# An antibody Fv against ribonuclease VapC

The target is ribonuclease VapC from Gammaproteobacteria.

Target sequence: MIVLDTNIIAALMLPVPNEKVIEWLDSQQHHHLYLPSIVIAEVRFGLQRMPSGQRQAAFFKQFSSLLQTLFIGRVLGFAQQEAEIYAILRAAREAQGKPMSICDAQIAAIARVHDFALATRNTKDFEGCGIRLINPFERLL

Starting heavy and light chains, each numbered sequentially: VH: QVQLVQSGAEVKKPGSSVKVSCKASGGAFRSYAISWVRQAPGQGLEWMGGIIPLLGKTNYAQKFQGRVTITADESTSTAYMELSSLRSEDTAVYYCARGSSMFDWFFDIWGQGTMVTVSS VL: DIQMTQSPSTLSASVGDRVTITCRASRDIDDFQAWYQQKPGKAPKLLIYLADELYSGVPSRFSGSGSGTEFTLTISSLQPDDFATYYCQQFLWGDPITFGGGTKVEIK

All structures and binding outcomes described here come from computational prediction, not from measurement.

## The heavy and light loops

Trial 1 changes L to I at heavy position 55 and S to D at heavy position 100, and predicted binding is weaker. In the starting design, heavy L55 rests against target T69 and heavy S100 hydrogen-bonds to the backbone of target P15. The variant cannot be placed reliably, and neither mutation can be blamed alone. The starting design remains the incumbent.

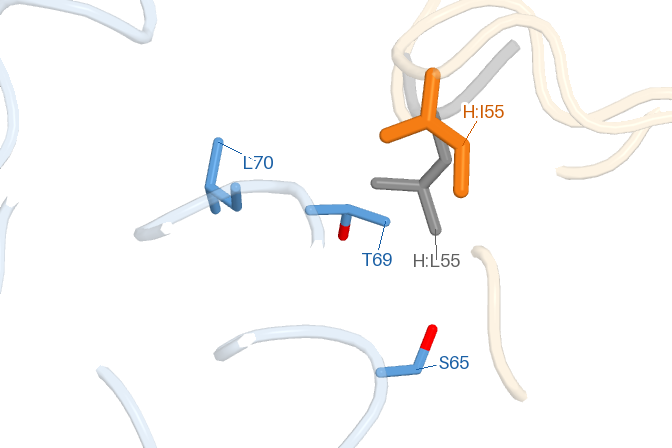
L to I at heavy position 55, overlaid on the earlier pose, with the old side chain gray, the new one orange and target S65, T69 and L70 blue. In every panel, a dashed line is a polar contact in that particular model; the text counts only contacts that most of the models share.

Trial 2, D to T at light position 28, makes predicted binding much weaker and is dropped. Light D28 hydrogen-bonds to target Q54 through its backbone, which threonine could also do. With no dependable model of the new complex, the contacts leave the loss unexplained.

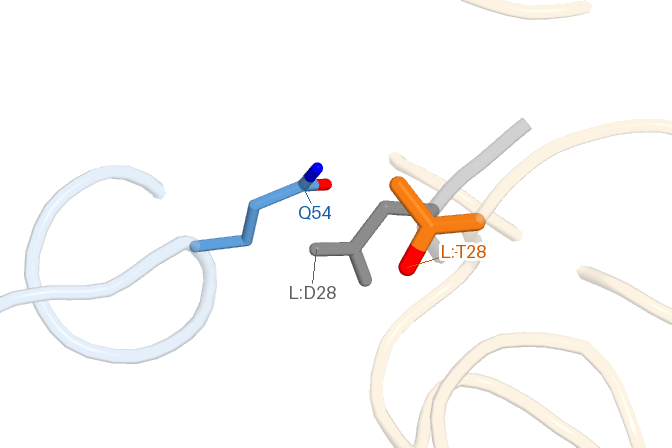
D to T at light position 28, beside target Q54.

Trial 3 pairs D to L at light position 30 with W to Q at light position 93. Predicted binding weakens, so the incumbent stays. Light D30 meets target Q54 and the backbone of R55, while light W93 lies across target A58, K61 and Q62. Losing a hydrogen bond or a broad ring could each matter, but the new pose is uncertain.

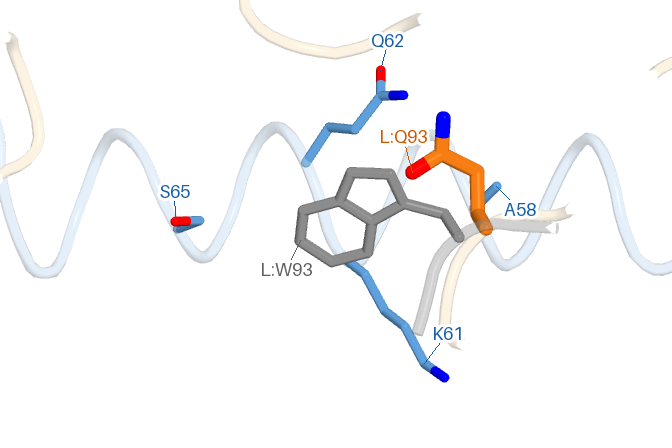
W to Q at light position 93, with target A58, K61, Q62 and S65.

In trial 4, R to K at heavy position 30 gives stronger predicted binding and a new incumbent. Lysine keeps the hydrogen bonds to target D26 and Q28 but lacks arginine's salt bridge to D26, and light F32 loses contact with target A58. These changes do not account for the gain, though they suggest that the salt bridge is dispensable.

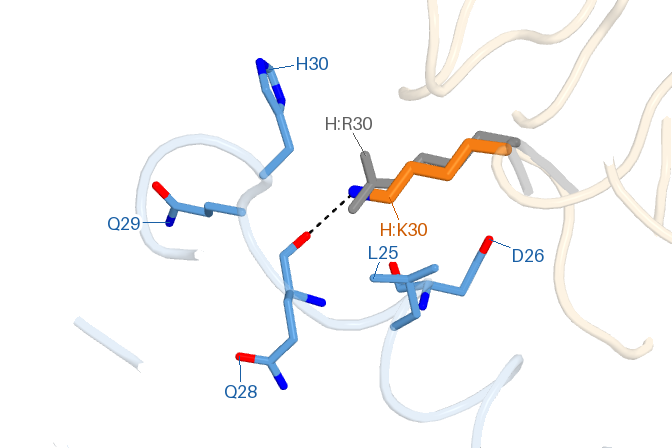
R to K at heavy position 30, near target D26 and Q28.

Trial 5 combines K to R at heavy position 30, F to T at heavy position 103, L to M at light position 50 and L to S at light position 92. Predicted binding is much weaker, and all four are discarded. Besides undoing the previous gain, the set alters three nonpolar contacts: heavy F103 with target Q62 and L66, light L50 with target P15, and light L92 with target Q54. No trustworthy pose emerges, and the effects cannot be separated.

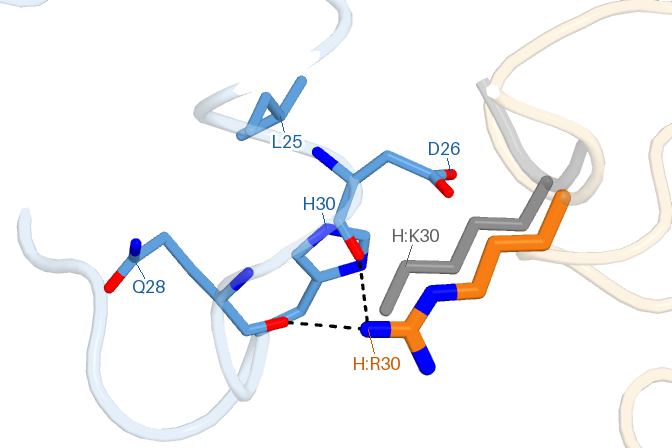
K to R at heavy position 30, near target D26 and Q28.

## Along the target helix from Q54 to L66

Trial 6 changes F to S at heavy position 103, which weakens predicted binding. The ring lay against target Q62 and L66, whereas serine only grazes Q62. Heavy M102 now reaches target L66 and heavy A28 reaches target I22, but heavy L54 leaves target L25. The rearrangement apparently cannot replace the ring's nonpolar surface, and phenylalanine stays.

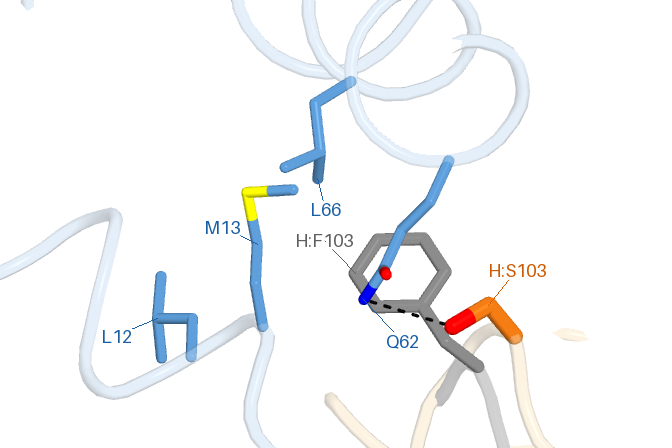
F to S at heavy position 103, among target L12, M13, Q62 and L66.

With L to P at light position 92, trial 7 leaves predicted binding about the same. Leucine touches target Q54 and proline makes no lasting contact, so that packing seems to contribute little. The incumbent keeps its leucine.

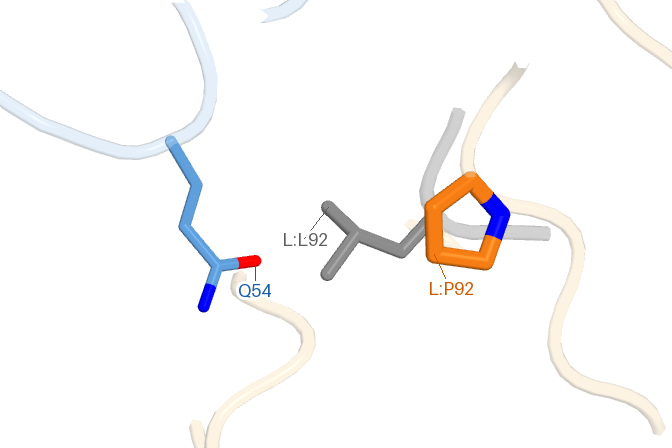
L to P at light position 92, beside target Q54.

Trial 8 tries L to Y at light position 92, and predicted binding comes out weaker. Tyrosine keeps the contact with target Q54 and adds a hydrogen bond to it, while heavy F106 reaches target P15. However, light D28 loses its backbone bond to target Q54, so the new bond may merely displace an existing one. Tyrosine is not kept.

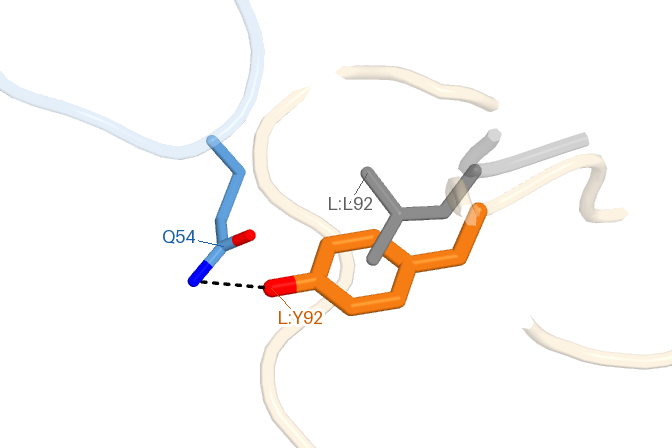
L to Y at light position 92, beside target Q54.

## CDR-H3 and the surrounding loops

Trial 9, S to G at heavy position 101, strengthens predicted binding and is carried forward. Serine sat against target P17, which glycine hardly reaches. Heavy L55 gains contact with target L66, and light D28 again loses its bond to target Q54, so that loss need not be decisive. Glycine may let the loop adopt a more favorable backbone shape.

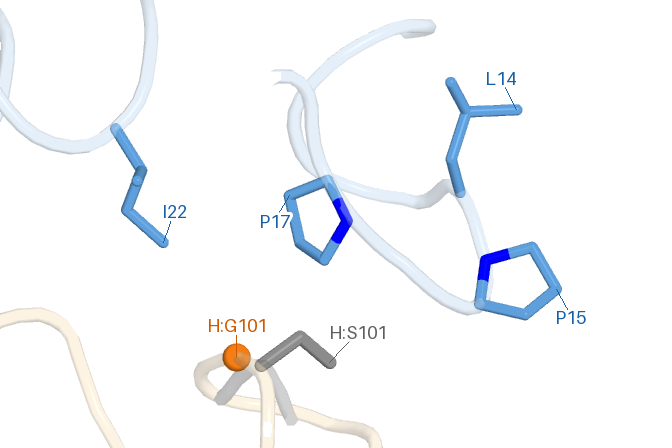
S to G at heavy position 101, near target P15 and P17.

Trial 10 changes G to A at heavy position 99. Predicted binding is stronger, and this variant becomes the incumbent. Neither residue touches the target steadily, so the added methyl group probably acts by shaping the loop. Heavy F106 gains contact with target P15, light D28 regains its bond to target Q54, and light D30 trades a salt bridge with target R55 for contact with Q54.

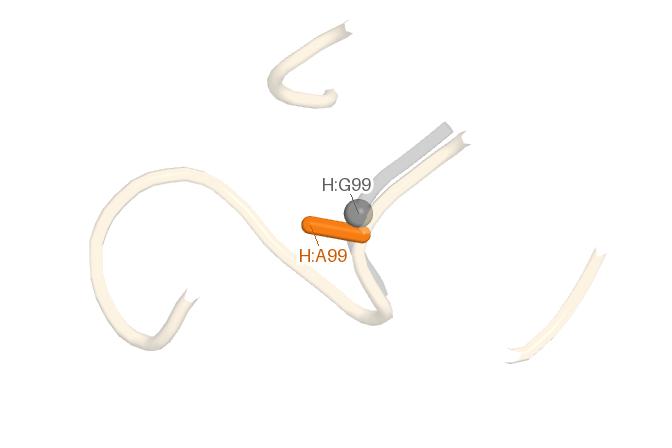
G to A at heavy position 99, with no target residue close enough to draw.

Trial 11 brings L to N at heavy position 55, S to H at heavy position 100, F to Y at light position 32 and L to I at light position 50. The result is far weaker predicted binding, and the incumbent stands. Heavy N55 hydrogen-bonds to target T69 but gives up leucine's contacts with L66 and L70. Heavy H100 touches target V16 instead of bonding to the P15 backbone. Light Y32 loosens from target R55 and A58, while light I50 still meets target P15. Lost packing and the lost backbone bond are both plausible causes.

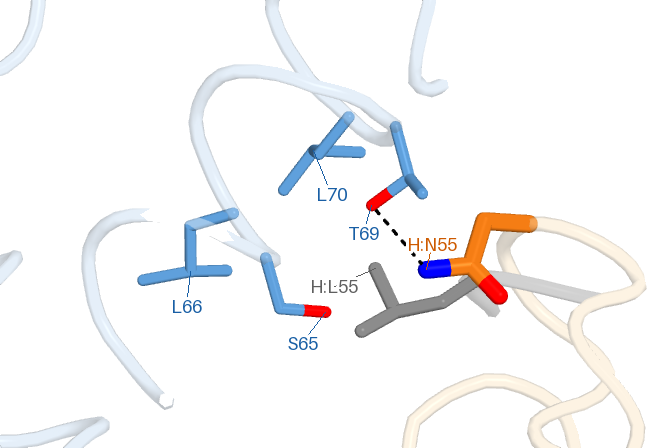
L to N at heavy position 55, with target L66, T69 and L70.

Trial 12 joins D to F at heavy position 104 with W to Y at light position 93. Predicted binding strengthens, and both are kept. Where aspartate touched only target P15, heavy F104 contacts target L14, P15, F59 and Q62, a largely nonpolar patch that should suit a ring better than a charge. Light Y93 gives up target A58, retains K61 and Q62, and hydrogen-bonds to S65. Heavy K57 also bonds to target S65, and heavy M102 reaches target L12. Either mutation, or both, may supply the gain.

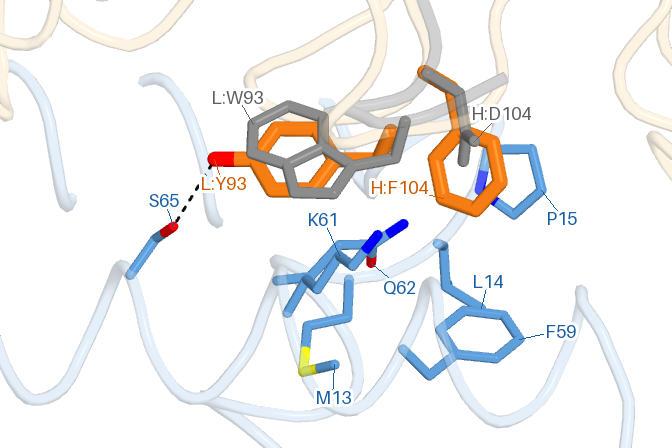
D to F at heavy position 104 and W to Y at light position 93, with target L14, P15, F59, Q62 and S65.

Trial 13 changes L to W at heavy position 54, F to N at heavy position 104, D to W at light position 30 and Y to I at light position 49. Predicted binding is much weaker, and none is retained. Both tryptophans touch more of the target, but light W30 forfeits the incumbent's salt bridge to target R55. Heavy N104 holds only target P15, and light I49 scarcely reaches target V16. Extra bulk seems not to offset these losses, although their individual costs are unknown.

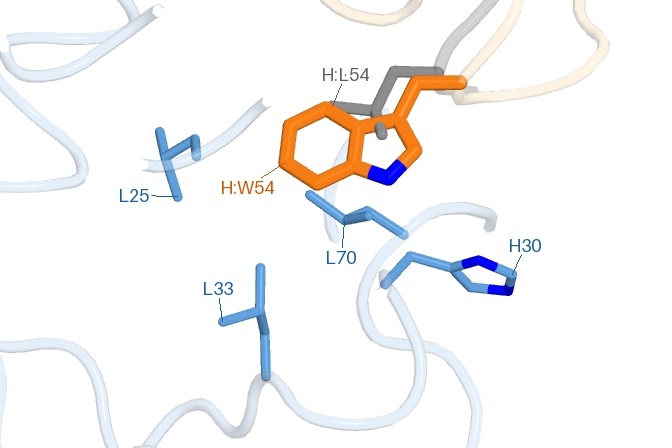
L to W at heavy position 54, among target L25, H30, L33 and L70.

Trial 14 repeats F to S at heavy position 103 on the present incumbent, where predicted binding becomes far weaker. Serine hydrogen-bonds to target Q62, but the ring's packing is gone, and neighboring heavy F104 loses target L14, P15 and F59. Heavy F103, which stays, thus appears to help position the adjacent ring.

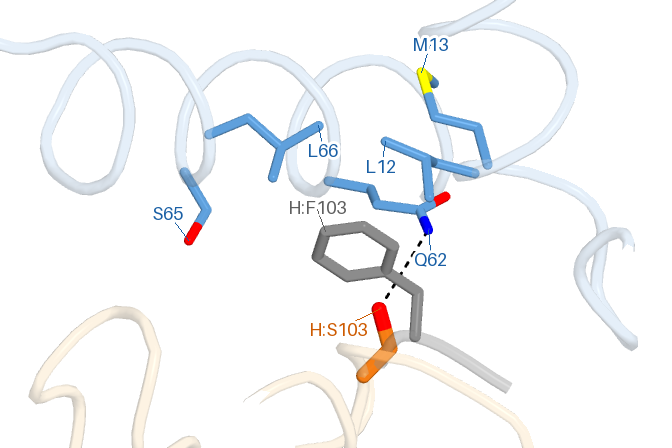
F to S at heavy position 103, with target M13, Q62, S65 and L66.

## CDR-H1 and the aromatic residues of CDR-H3

Trial 15 combines A to S at heavy position 28, K to I at heavy position 57, D to A at heavy position 108 and Y to E at light position 55. Predicted binding is stronger, and all four enter the incumbent. Heavy S28 adds a hydrogen bond to target D26, which alanine only touched. Heavy I57 exchanges lysine's bond to target S65 for packing against S65 and T69. The other two positions have no steady target contact before or after, but indirect effects are possible, so the credit belongs to the set.

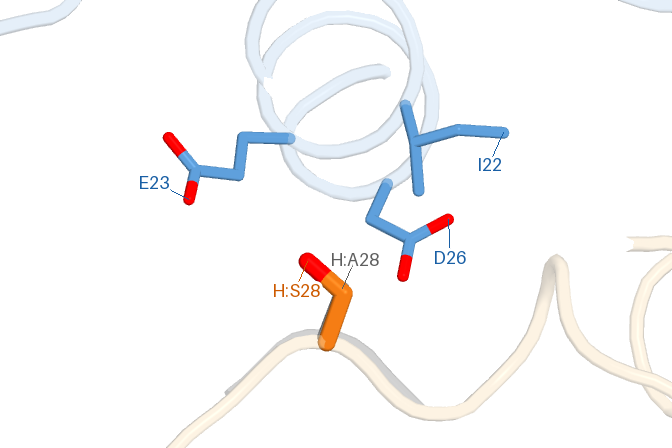
A to S at heavy position 28, near target I22, E23 and D26.

In trial 16, Y to D at heavy position 32 and F to G at heavy position 106 give much weaker predicted binding and are rejected. The rings covered target I22 and P15, respectively. Neither a carboxylate nor glycine is likely to cover such nonpolar residues well, though the variant's placement is too uncertain to confirm this.

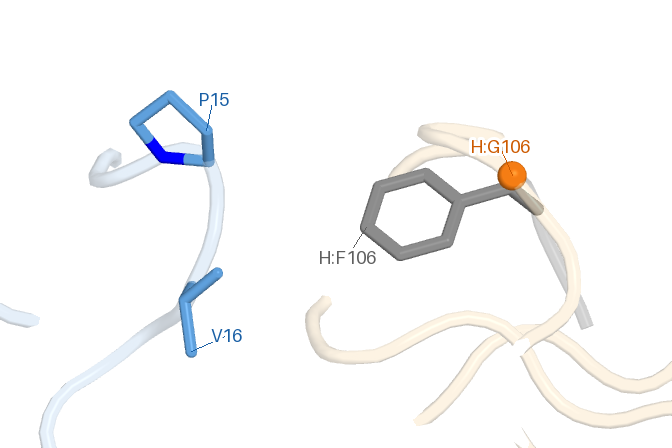
F to G at heavy position 106, beside target P15 and V16.

Trial 17 changes F to I at heavy position 103, and predicted binding is far weaker. Isoleucine retains target M13 and Q62 but misses L66, and among other shifts heavy M102 loses target L12. Nonpolar character alone seems insufficient without the ring's reach and flat shape. The incumbent is unchanged.

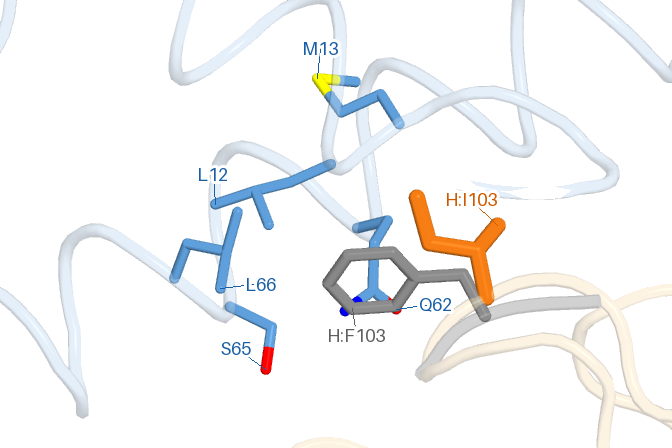
F to I at heavy position 103, among target L12, M13, Q62 and L66.

## The whole interface

The best design is the incumbent from trial 15, with a confidently modelled interface and much stronger predicted binding than the start. Its mutations leave heavy S28, K30, I57, A99, G101, F104 and A108, and light E55 and Y93.

Final sequences: VH: QVQLVQSGAEVKKPGSSVKVSCKASGGSFKSYAISWVRQAPGQGLEWMGGIIPLLGITNYAQKFQGRVTITADESTSTAYMELSSLRSEDTAVYYCARASGMFFWFFAIWGQGTMVTVSS VL: DIQMTQSPSTLSASVGDRVTITCRASRDIDDFQAWYQQKPGKAPKLLIYLADELESGVPSRFSGSGSGTEFTLTISSLQPDDFATYYCQQFLYGDPITFGGGTKVEIK

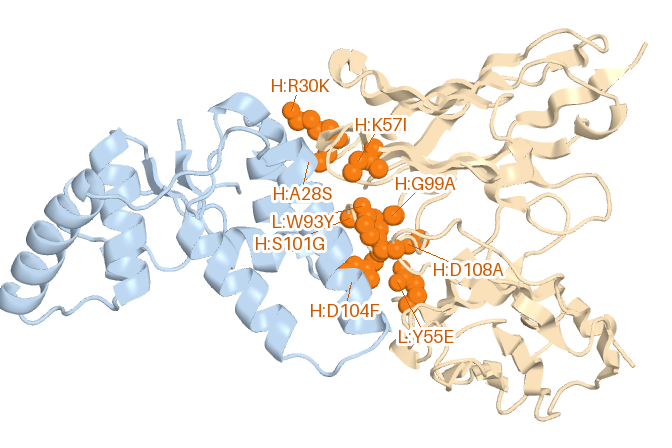
The final complex, with the target pale blue, the binder pale orange and side chains that differ from the start as orange spheres.

The predictions favor a binder that covers the target's nonpolar surface with aromatic rings. The clearest case is heavy F103 against target M13, Q62 and L66. Heavy F104 and F106 around target P15, and heavy Y32 on target I22, fit the pattern but were tested only in combinations. Aliphatic heavy L54, L55 and I57 extend the cover to target L25, L66 and T69.

Polar contacts complete the favored interface. Heavy S28, K30 and S31 hydrogen-bond to target D26, heavy S100 to the target P15 backbone, and light Y93 to target S65. Acidic light D30 and D31 pair with target R55. The predictions also prefer aspartate to threonine at light position 28, and favor small heavy A99 and G101, probably for loop shape.

They disfavor replacing the CDR-H3 rings with smaller or polar side chains, and they give no reason to accept an added hydrogen bond or extra bulk at the expense of established packing.